# Fitting a nanobody to a FecR domain

A surface that mixes charged and nonpolar groups poses an awkward problem: a binder has to cover the hydrocarbon without stranding a charge away from water. This site on a bacterial FecR protein domain-containing protein is such a surface. Prolines, a methionine and a leucine lie beside a lysine and a glutamate, and a nearby loop carries an arginine.

Target sequence: MNDLRNIVSALVVSVFAWAPLMSHAQTEPVGFVKTVKGEAWITTAGQRVPAQLGTPVMQGSQLKTGPAGTLGVTFKDNTVMSFGPDTEMTVDEYLYAPAQGQLKLGTRLAKGSLNYVSGMLAKLKPEAVTVKTPGGIIGVRGTQFAATVQETP

Starting nanobody: QVQLVESGGGLVQAGGSLRLSCAASGFTFTIEAIGWYRQAPGKQRELVAAIDSDGMTMYADFVEGRFTISRGNAKNTVYLQMNSLSVEDTAVYYCATTEPGPGGRTRRYWGQGTQVTVSS

Modelled complex:
């Protein structure tokens, strides 16, 4: 037991704290897929993925459903959006900082159908919510509404 | 004629507690959410906490777990329990709600406010 030395080679990885990995702020999801039937997809930053339970939705995400597909998304403020078949929708803006009065939910429904159930964002500031369609802009009406867009030939 | 009446404000030492009440009456629409707001002299009014008809709550970051919003069941009364108060919490506190109107218009209803003063 005579040459047992701790090989104390590099005592100094030290100072480096893992700070660089802890310092980055990531943009958080604005919502998550809660239901899906048939085919549906989420495209975020050019990456298209099949929608599954828990798939994140980001600001700028495009949501699509197939001919027999449906998709349901719950947002951070408990807004619930459900999409019928052949739907195409984009989350243009989402801002939920109610303490500072910064509330915005802007979406674009290019085709298909939407069933919208108000969360806290719309309940606090209904005018901050818009759904843009080819036929015009729809504002929140009550606690729940539906919209349908037919594709123009 | 919606009427919102706040009560429970007053003078309290730093570290102390107050419970604010907001009583809503005279409304002809479903109140979907009631918010507590505050305004200190020379500052903008800011949301402190809100609660909706489903019991979902939100709190401003500056609350830091010190306040609790809750609903009284039978009367559309909303409470704000304020603990660990500091001088920075000194403000007039208002409750408010919003009525959606025709054509997507909204109308806001405010209480008259209750003063909270925290002494050091």
């Amino acid at each position: 037991m005579n040459d047992l030395r701790n090989i104390v080679s590099a005592l100094v990885v030290s100072v480096f704290a893992w700070a660089p990995l802890m310092s980055h702020a990531q943009t958080e999801p604005v919502g998550f897929v809660k239901t899906v039937k048939g085919e549906a997809w989420i495209t975020t930053a050019g990456q298209r993925v099949p929608a599954q339970l828990g798939t994140p939705v980001m600001q700028g995400s495009q949501l699509k459903t197939g001919p027999a597909g449906t998709l349901g998304v719950t947002f951070k403020d408990n807004t619930v959006m459900s999409f019928g078949p052949d739907t195409e929708m984009t989350v243009d803006e989402y801002l939920y900082a109610p303490a500072q009065g910064q509330l915005k939910l802007g979406t674009r429904l290019a085709k298909g159908s939407l069933n919208y159930v108000s969360g806290m964002l719309a309940k606090l500031k209904p005018e901050a919510v818009t759904v843009k369609t080819p036929g015009g802009i729809i504002g929140v009406r009550g606690t729940q509404f539906a919209a349908t867009v037919q594709e123009t030939p | 004629q919606v009427q919102l009446v706040e009560s429970g404000g007053g003078l309290v030492q730093a570290g102390g507690s107050l419970r604010l009440s907001c009583a809503a009456s005279g409304f002809t629409f479903t109140i979907e959410a009631i918010g507590w707001y505050r305004q200190a002299p020379g500052k903008q009014r800011e949301l402190v906490a809100a609660i909706d008809s489903d019991g979902m709550t939100m709190y401003a970051d500056f609350v830091e777990g010190r306040f609790t919003i809750s609903r009284g069941n039978a009367k559309n009364t909303v409470y704000l329990q304020m603990n660990s108060l500091s001088v920075e919490d000194t403000a007039v506190y208002y409750c408010a709600t919003t009525e959606p109107g025709p054509g997507g218009r909204t109308r806001r209803y405010w209480g008259q406010g209750t003063q909270v003063t925290v002494s050091s």

All structures and binding effects here are computed rather than measured, and may be mistaken. Residues are numbered sequentially along each chain, not by an antibody scheme, and CDR1 to CDR3 are the nanobody's binding loops. Every swap is made in the binder. Each step is compared with the reference, meaning the best design so far, which at first is the starting nanobody.

## Step 1: E32L and R108E

Binder E32, in CDR1, rests against target K123 and T143. Binder R108, in CDR3, hydrogen-bonds to the target's L124 backbone and forms a salt bridge with its E127.

The variant's predicted affinity is far lower than the reference's, and no reliable bound arrangement emerges. A glutamate facing target E127 could be repelled, but this pair cannot show which swap is responsible. The reference stays.

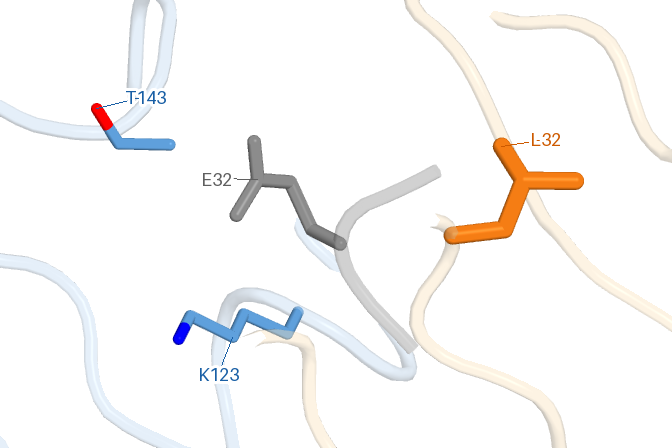
E32L beside target K123 and T143, with the variant laid onto the reference pose, the old side chain gray, the new one orange and target residues blue. Here and below, any dashes link polar atoms that lie close in one sampled model; the description keeps to bonds found in a majority of the models.

## Step 2: T106Y

Binder T106, in CDR3, lies against target P126 and hydrogen-bonds to target E127. Tyrosine also has a hydroxyl, but carries it on a large ring.

T106Y is expected to weaken binding and is dropped. The tyrosine still meets target P126 but loses the hydrogen bond, and binder D52 no longer packs against target K123. The extra bulk may nudge the binder out of position.

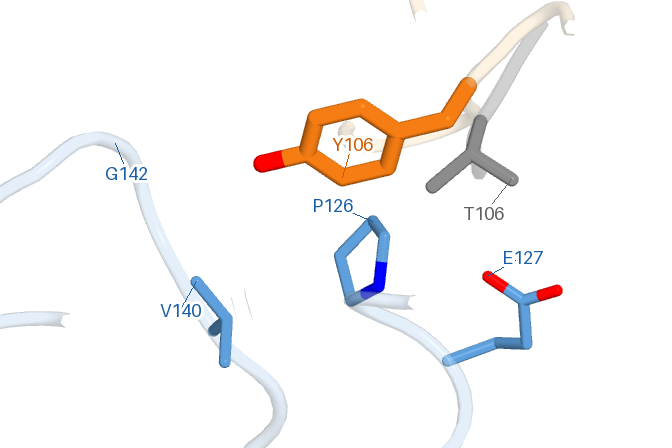
T106Y with target P126, E127, V140 and G142.

## Step 3: R108N

A short, neutral asparagine replaces the arginine that reaches the target's L124 backbone and E127 side chain.

The prediction marks this as probably a neutral change, so the reference stays. Binder N108 has no lasting partner, while binder P100 gains contact with target P126. Either that compensates, or the arginine's bonds are worth little, as is common where water competes for polar groups.

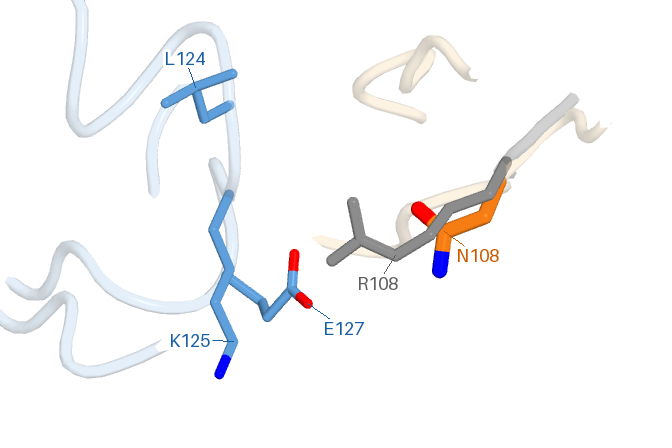
R108N near target L124, K125 and E127.

## Step 4: M58R and T98F

Binder M58, in CDR2, sits against target P98 and M120, and binder T98, in CDR3, touches target P126. One swap adds charge and the other adds bulk.

The computed binding outlook is strongly negative, and neither is kept. The model finds no convincing way to dock the variant. Arginine may be unwelcome on a nonpolar patch, phenylalanine may crowd the proline, or both.

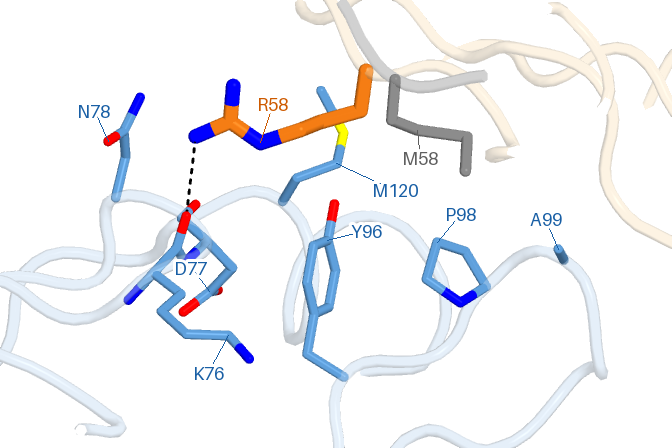
M58R among target residues including N78, Y96, P98 and M120.

## Step 5: D52N

Binder D52, in CDR2, nestles against target M120 and K123 and forms a salt bridge with that lysine. Asparagine has nearly the same shape but no charge.

This swap within the binding region is predicted to strongly disfavor binding, and the aspartate stays. The variant has no dependable placement on the target. Because shape changes so little, the likely cause is the missing charge: a partly covered lysine needs a counter-charge to offset the water it loses.

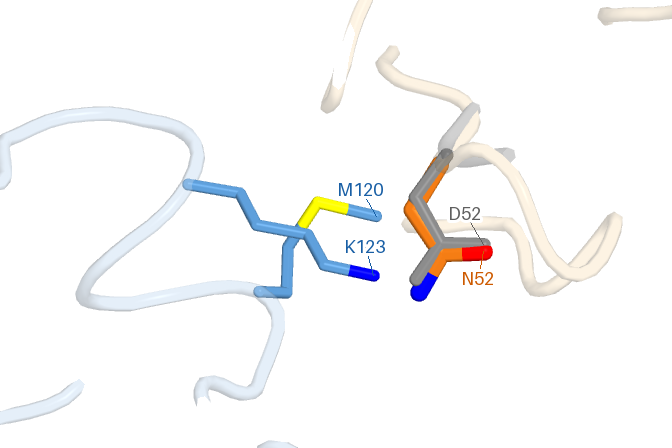
D52N, overlaid on the reference pose, with target M120 and K123.

## Step 6: D52K and R108K

Lysine replaces both binder D52, the partner of target K123, and binder R108, the partner of target E127.

By prediction, the pair heavily disfavors complex formation, and it is discarded. The bound geometry is uncertain. R108K preserves charge, whereas D52K sets lysine against lysine. Steps 3 and 5 make position 52 the stronger suspect, although neither swap is tested alone.

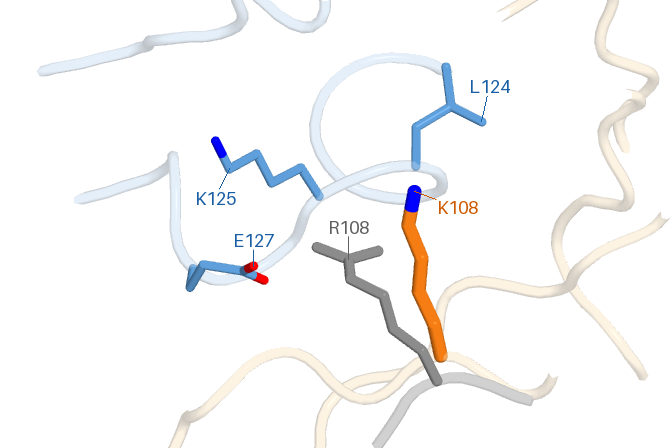
R108K, overlaid on the reference pose, with target L124, K125 and E127.

## Step 7: M56K and T106N

Binder M56, in CDR2, leans on target N78, while binder T106 contacts target P126 and E127.

Modelled affinity appears lower than that of the reference, which stands. No trustworthy pose is available to explain why. Both swaps make their positions more polar and could spoil nonpolar packing, but their effects cannot be separated.

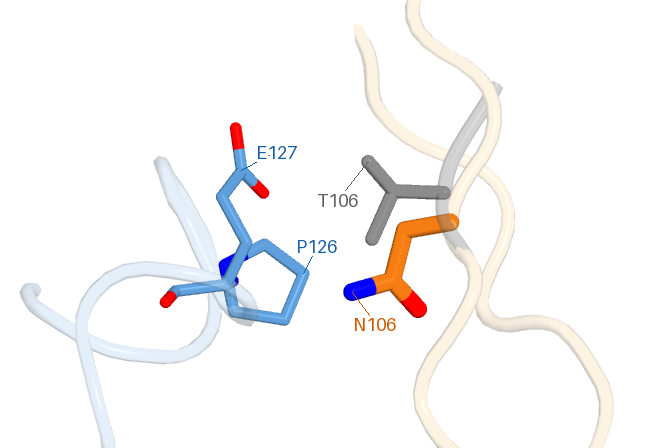
T106N beside target P126 and E127.

## Step 8: D52Y and M58Y

Tyrosines replace two CDR2 residues that touch target M120. Binder D52 also pairs with target K123, and binder M58 also covers target P98.

These swaps are expected to weaken binding greatly and are set aside. The binder cannot be placed with confidence. Losing the charge at position 52 could be enough, as step 5 suggests, so this says little about tyrosine at 58.

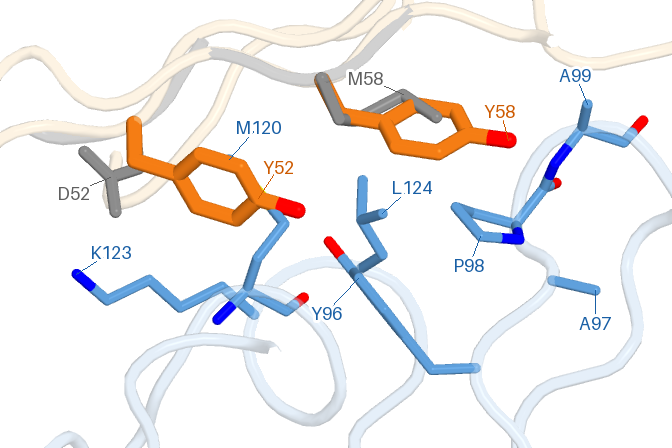
D52Y and M58Y, overlaid on the reference pose, with target residues including P98, M120 and K123.

## Step 9: E32Y

Binder E32 lies against target K123 and T143 but, despite its charge, forms no salt bridge with the lysine.

The model rates E32Y as probably a worse binder, so it is not kept. The tyrosine touches target K123 and G142, while binder A50 loses its contact with target M120. A large, rigid ring may tilt the binder away from that patch.

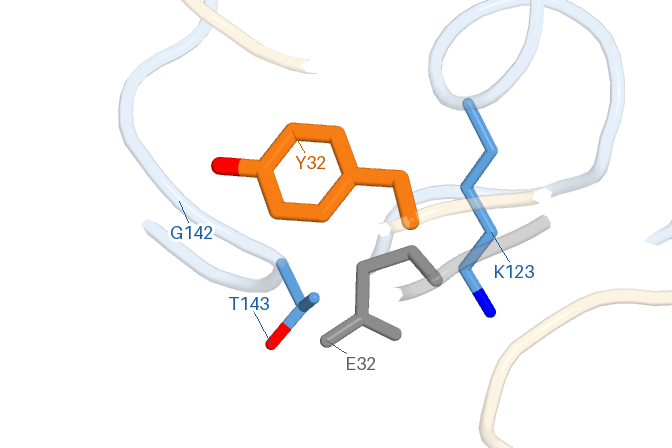
E32Y with target K123, G142 and T143.

## Step 10: D54I

Binder D54, in CDR2, offers target K123 another salt bridge. Isoleucine is branched and entirely nonpolar.

The predicted outlook for binding is negative, and D54 remains. The isoleucine finds no stable contact, and binder D52 loses its packing against target K123. A greasy side chain here plausibly unsettles the polar turn that receives the lysine.

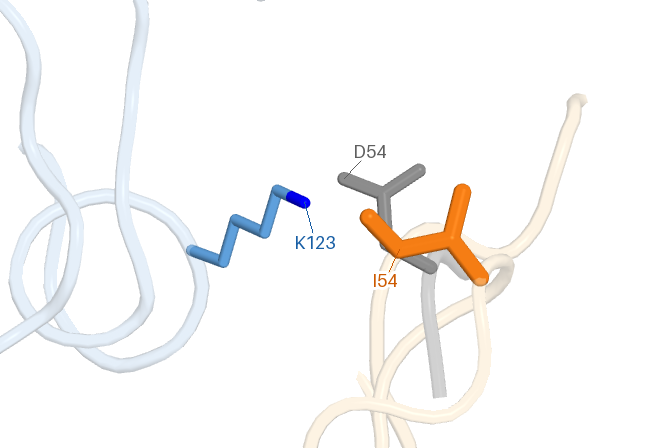
D54I near target K123.

## Step 11: P100L

Binder P100, in CDR3, has no steady contact with the target in the reference. Leucine reaches farther and frees the backbone from proline's ring.

In the model, P100L favors binding, and the variant becomes the reference. The leucine packs against target P126, V140, R141 and G142. Covering this surface apparently outweighs the loss of the hydrogen bond between binder T106 and target E127.

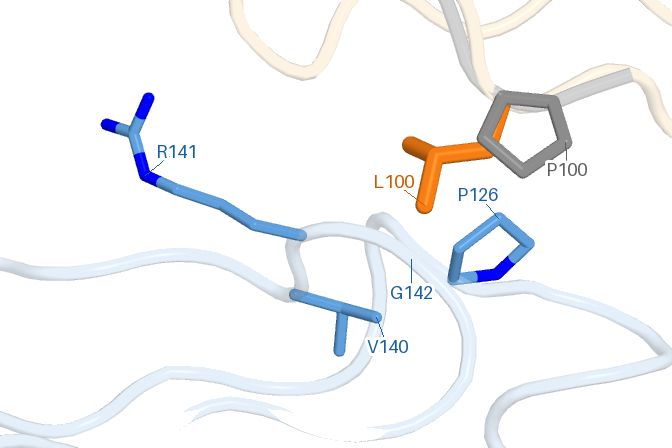
P100L with target P126, V140, R141 and G142.

## Step 12: E32L

With L100 in place, leucine replaces binder E32, the glutamate lying against target K123 and T143.

E32L likely favors complex formation, according to the prediction, and is carried forward. Leucine keeps the contact with target K123, and binder L47 gains one with target L124. Meanwhile binder A50 eases off target M120, and binder L100 off target V140 and R141.

A lysine's stem is hydrocarbon, and leucine may suit it better than a charged glutamate or a bulky tyrosine. This also points toward R108E as the trouble in step 1, although the background differs.

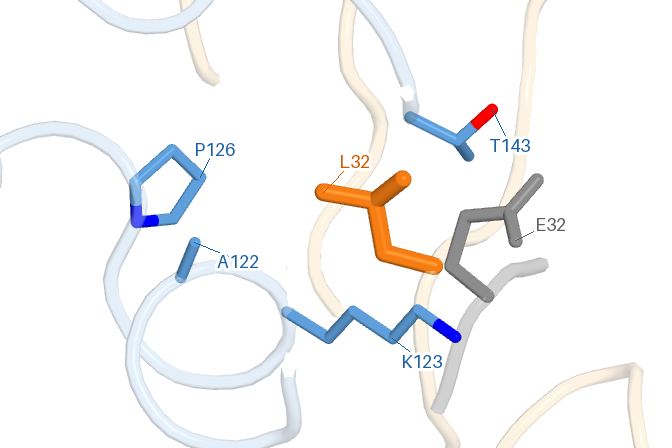
E32L with target A122, K123, P126 and T143.

## Step 13: A33L and D54Y

Binder A33, in CDR1, fits against target K123, the lysine with which binder D54 pairs. Both side chains grow.

Computed affinity is far lower than the reference's, and both swaps are dropped. The binder adopts a different pose, in which its L33 only grazes target Q144. Its Y54 packs against target T70, S82, F83, G84 and N115, with hydrogen bonds to T70 and S113. The swaps may disrupt the fit around the lysine, and the new contacts evidently do not make up for it.

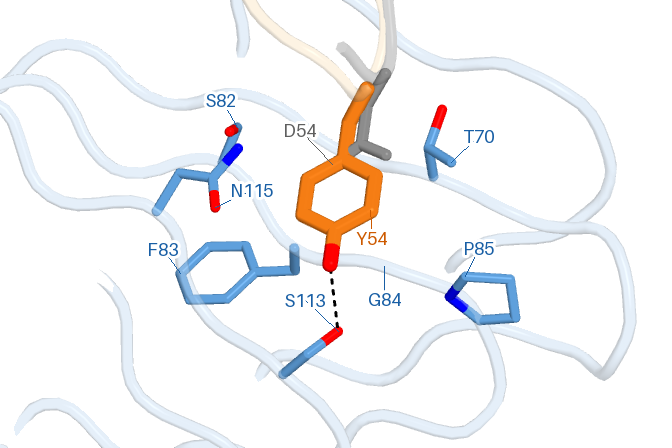
D54Y, with the old binder laid onto the new pose, among target residues including T70, S82, F83, S113 and N115.

## Step 14: T57N and G101F

Binder T57, in CDR2, only brushes target M120, and binder G101, in CDR3, has no settled target contact.

Together the swaps are expected to improve binding, and both join the reference. Neither new side chain gains a contact. Elsewhere, binder A33 forms a backbone-to-backbone hydrogen bond with target K123, while binder D54 loses its salt bridge. A change in loop shape is possible, but the contacts do not explain the gain or assign it to either swap.

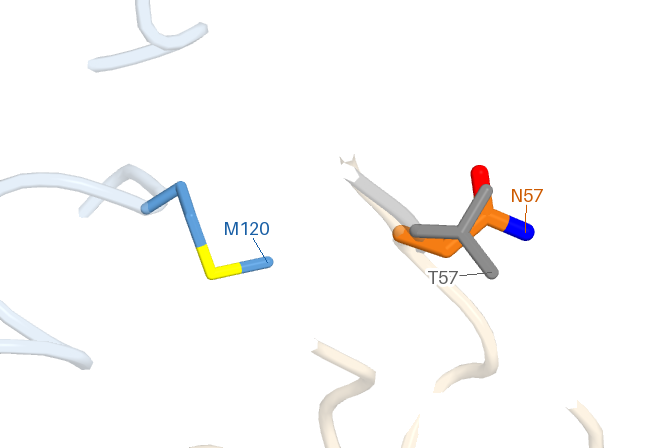
T57N near target M120.

## Step 15: A50L

Binder A50, in CDR2, is now in only faint contact with target M120 and L124. Leucine offers these nonpolar residues more hydrocarbon.

The variant is predicted to be a much worse binder, so alanine stays. No credible complex emerges. The space is probably too tight for leucine: a light contact need not mean there is room to fill.

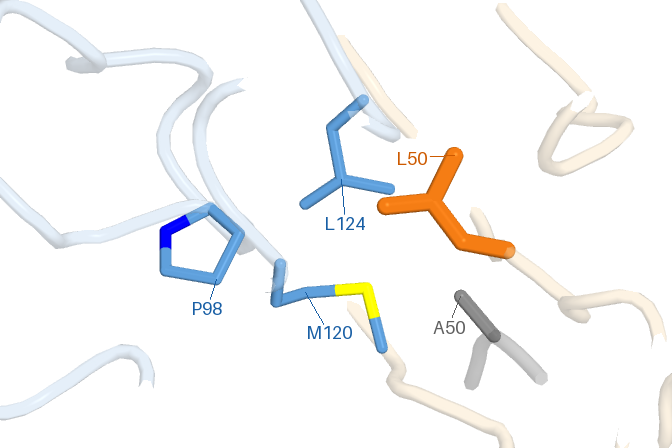
A50L with target P98, M120 and L124.

## Step 16: G104K

Binder G104, in CDR3, skims target V140 and R141. Lysine adds a long, positive side chain where there is none.

The modelled binding outlook is sharply negative, and the reference is unchanged. The lysine lies against target R141. Binder A50 and D52 gain packing with target M120, and binder D54 recovers its salt bridge. However, binder A33 loses its backbone hydrogen bond, and binder L32 and L47 lose packing with target P126 and A99, respectively. Repulsion from the arginine, or the loss of glycine's flexibility, may be the cause.

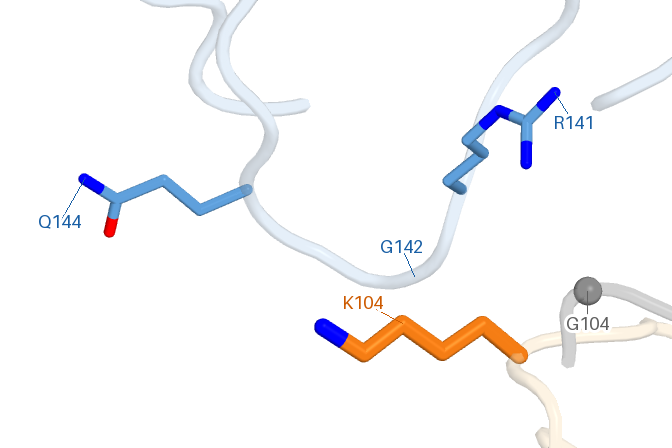
G104K, with the old binder laid onto the new pose, beside target R141, G142 and Q144.

## The resulting design

The best design comes from step 14 and carries E32L, T57N, P100L and G101F. It is predicted to bind far better than the starting nanobody, and its interface is modelled with confidence.

Final sequence: QVQLVESGGGLVQAGGSLRLSCAASGFTFTILAIGWYRQAPGKQRELVAAIDSDGMNMYADFVEGRFTISRGNAKNTVYLQMNSLSVEDTAVYYCATTELFPGGRTRRYWGQGTQVTVSS

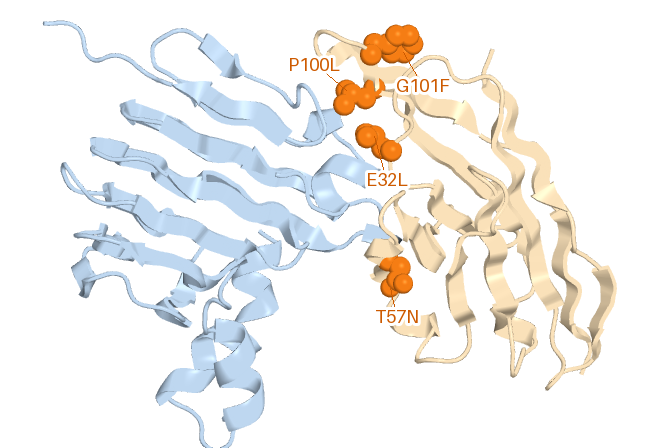
The whole final complex, with the target pale blue, the binder pale orange and side chains that differ from the start as orange spheres.

## What this target wants

The predictions favor a binder that meets each part of target K123 in kind. Binder D52 answers its charge, L32 and a small A33 pack against it, and the A33 backbone bonds to its backbone. Aspartate is also preferred to isoleucine at binder position 54, although that salt bridge appears dispensable.

Around the lysine, the favored design covers nonpolar surface with moderately sized side chains. Framework L47, with binder M56 and M58, covers the patch around target P98, M120 and L124. Binder T98 and T106 meet target P126, and binder L100 reaches the target loop at G142. Binder position 108 tolerates a neutral asparagine, while N57 and F101 are supported only as a pair.

The predictions argue against removing the charge at binder position 52, placing tyrosine at 32 or 106, enlarging 50 to leucine, or putting lysine at 104 beside target R141. With less certainty, they also discourage an acid at binder position 108, facing target E127.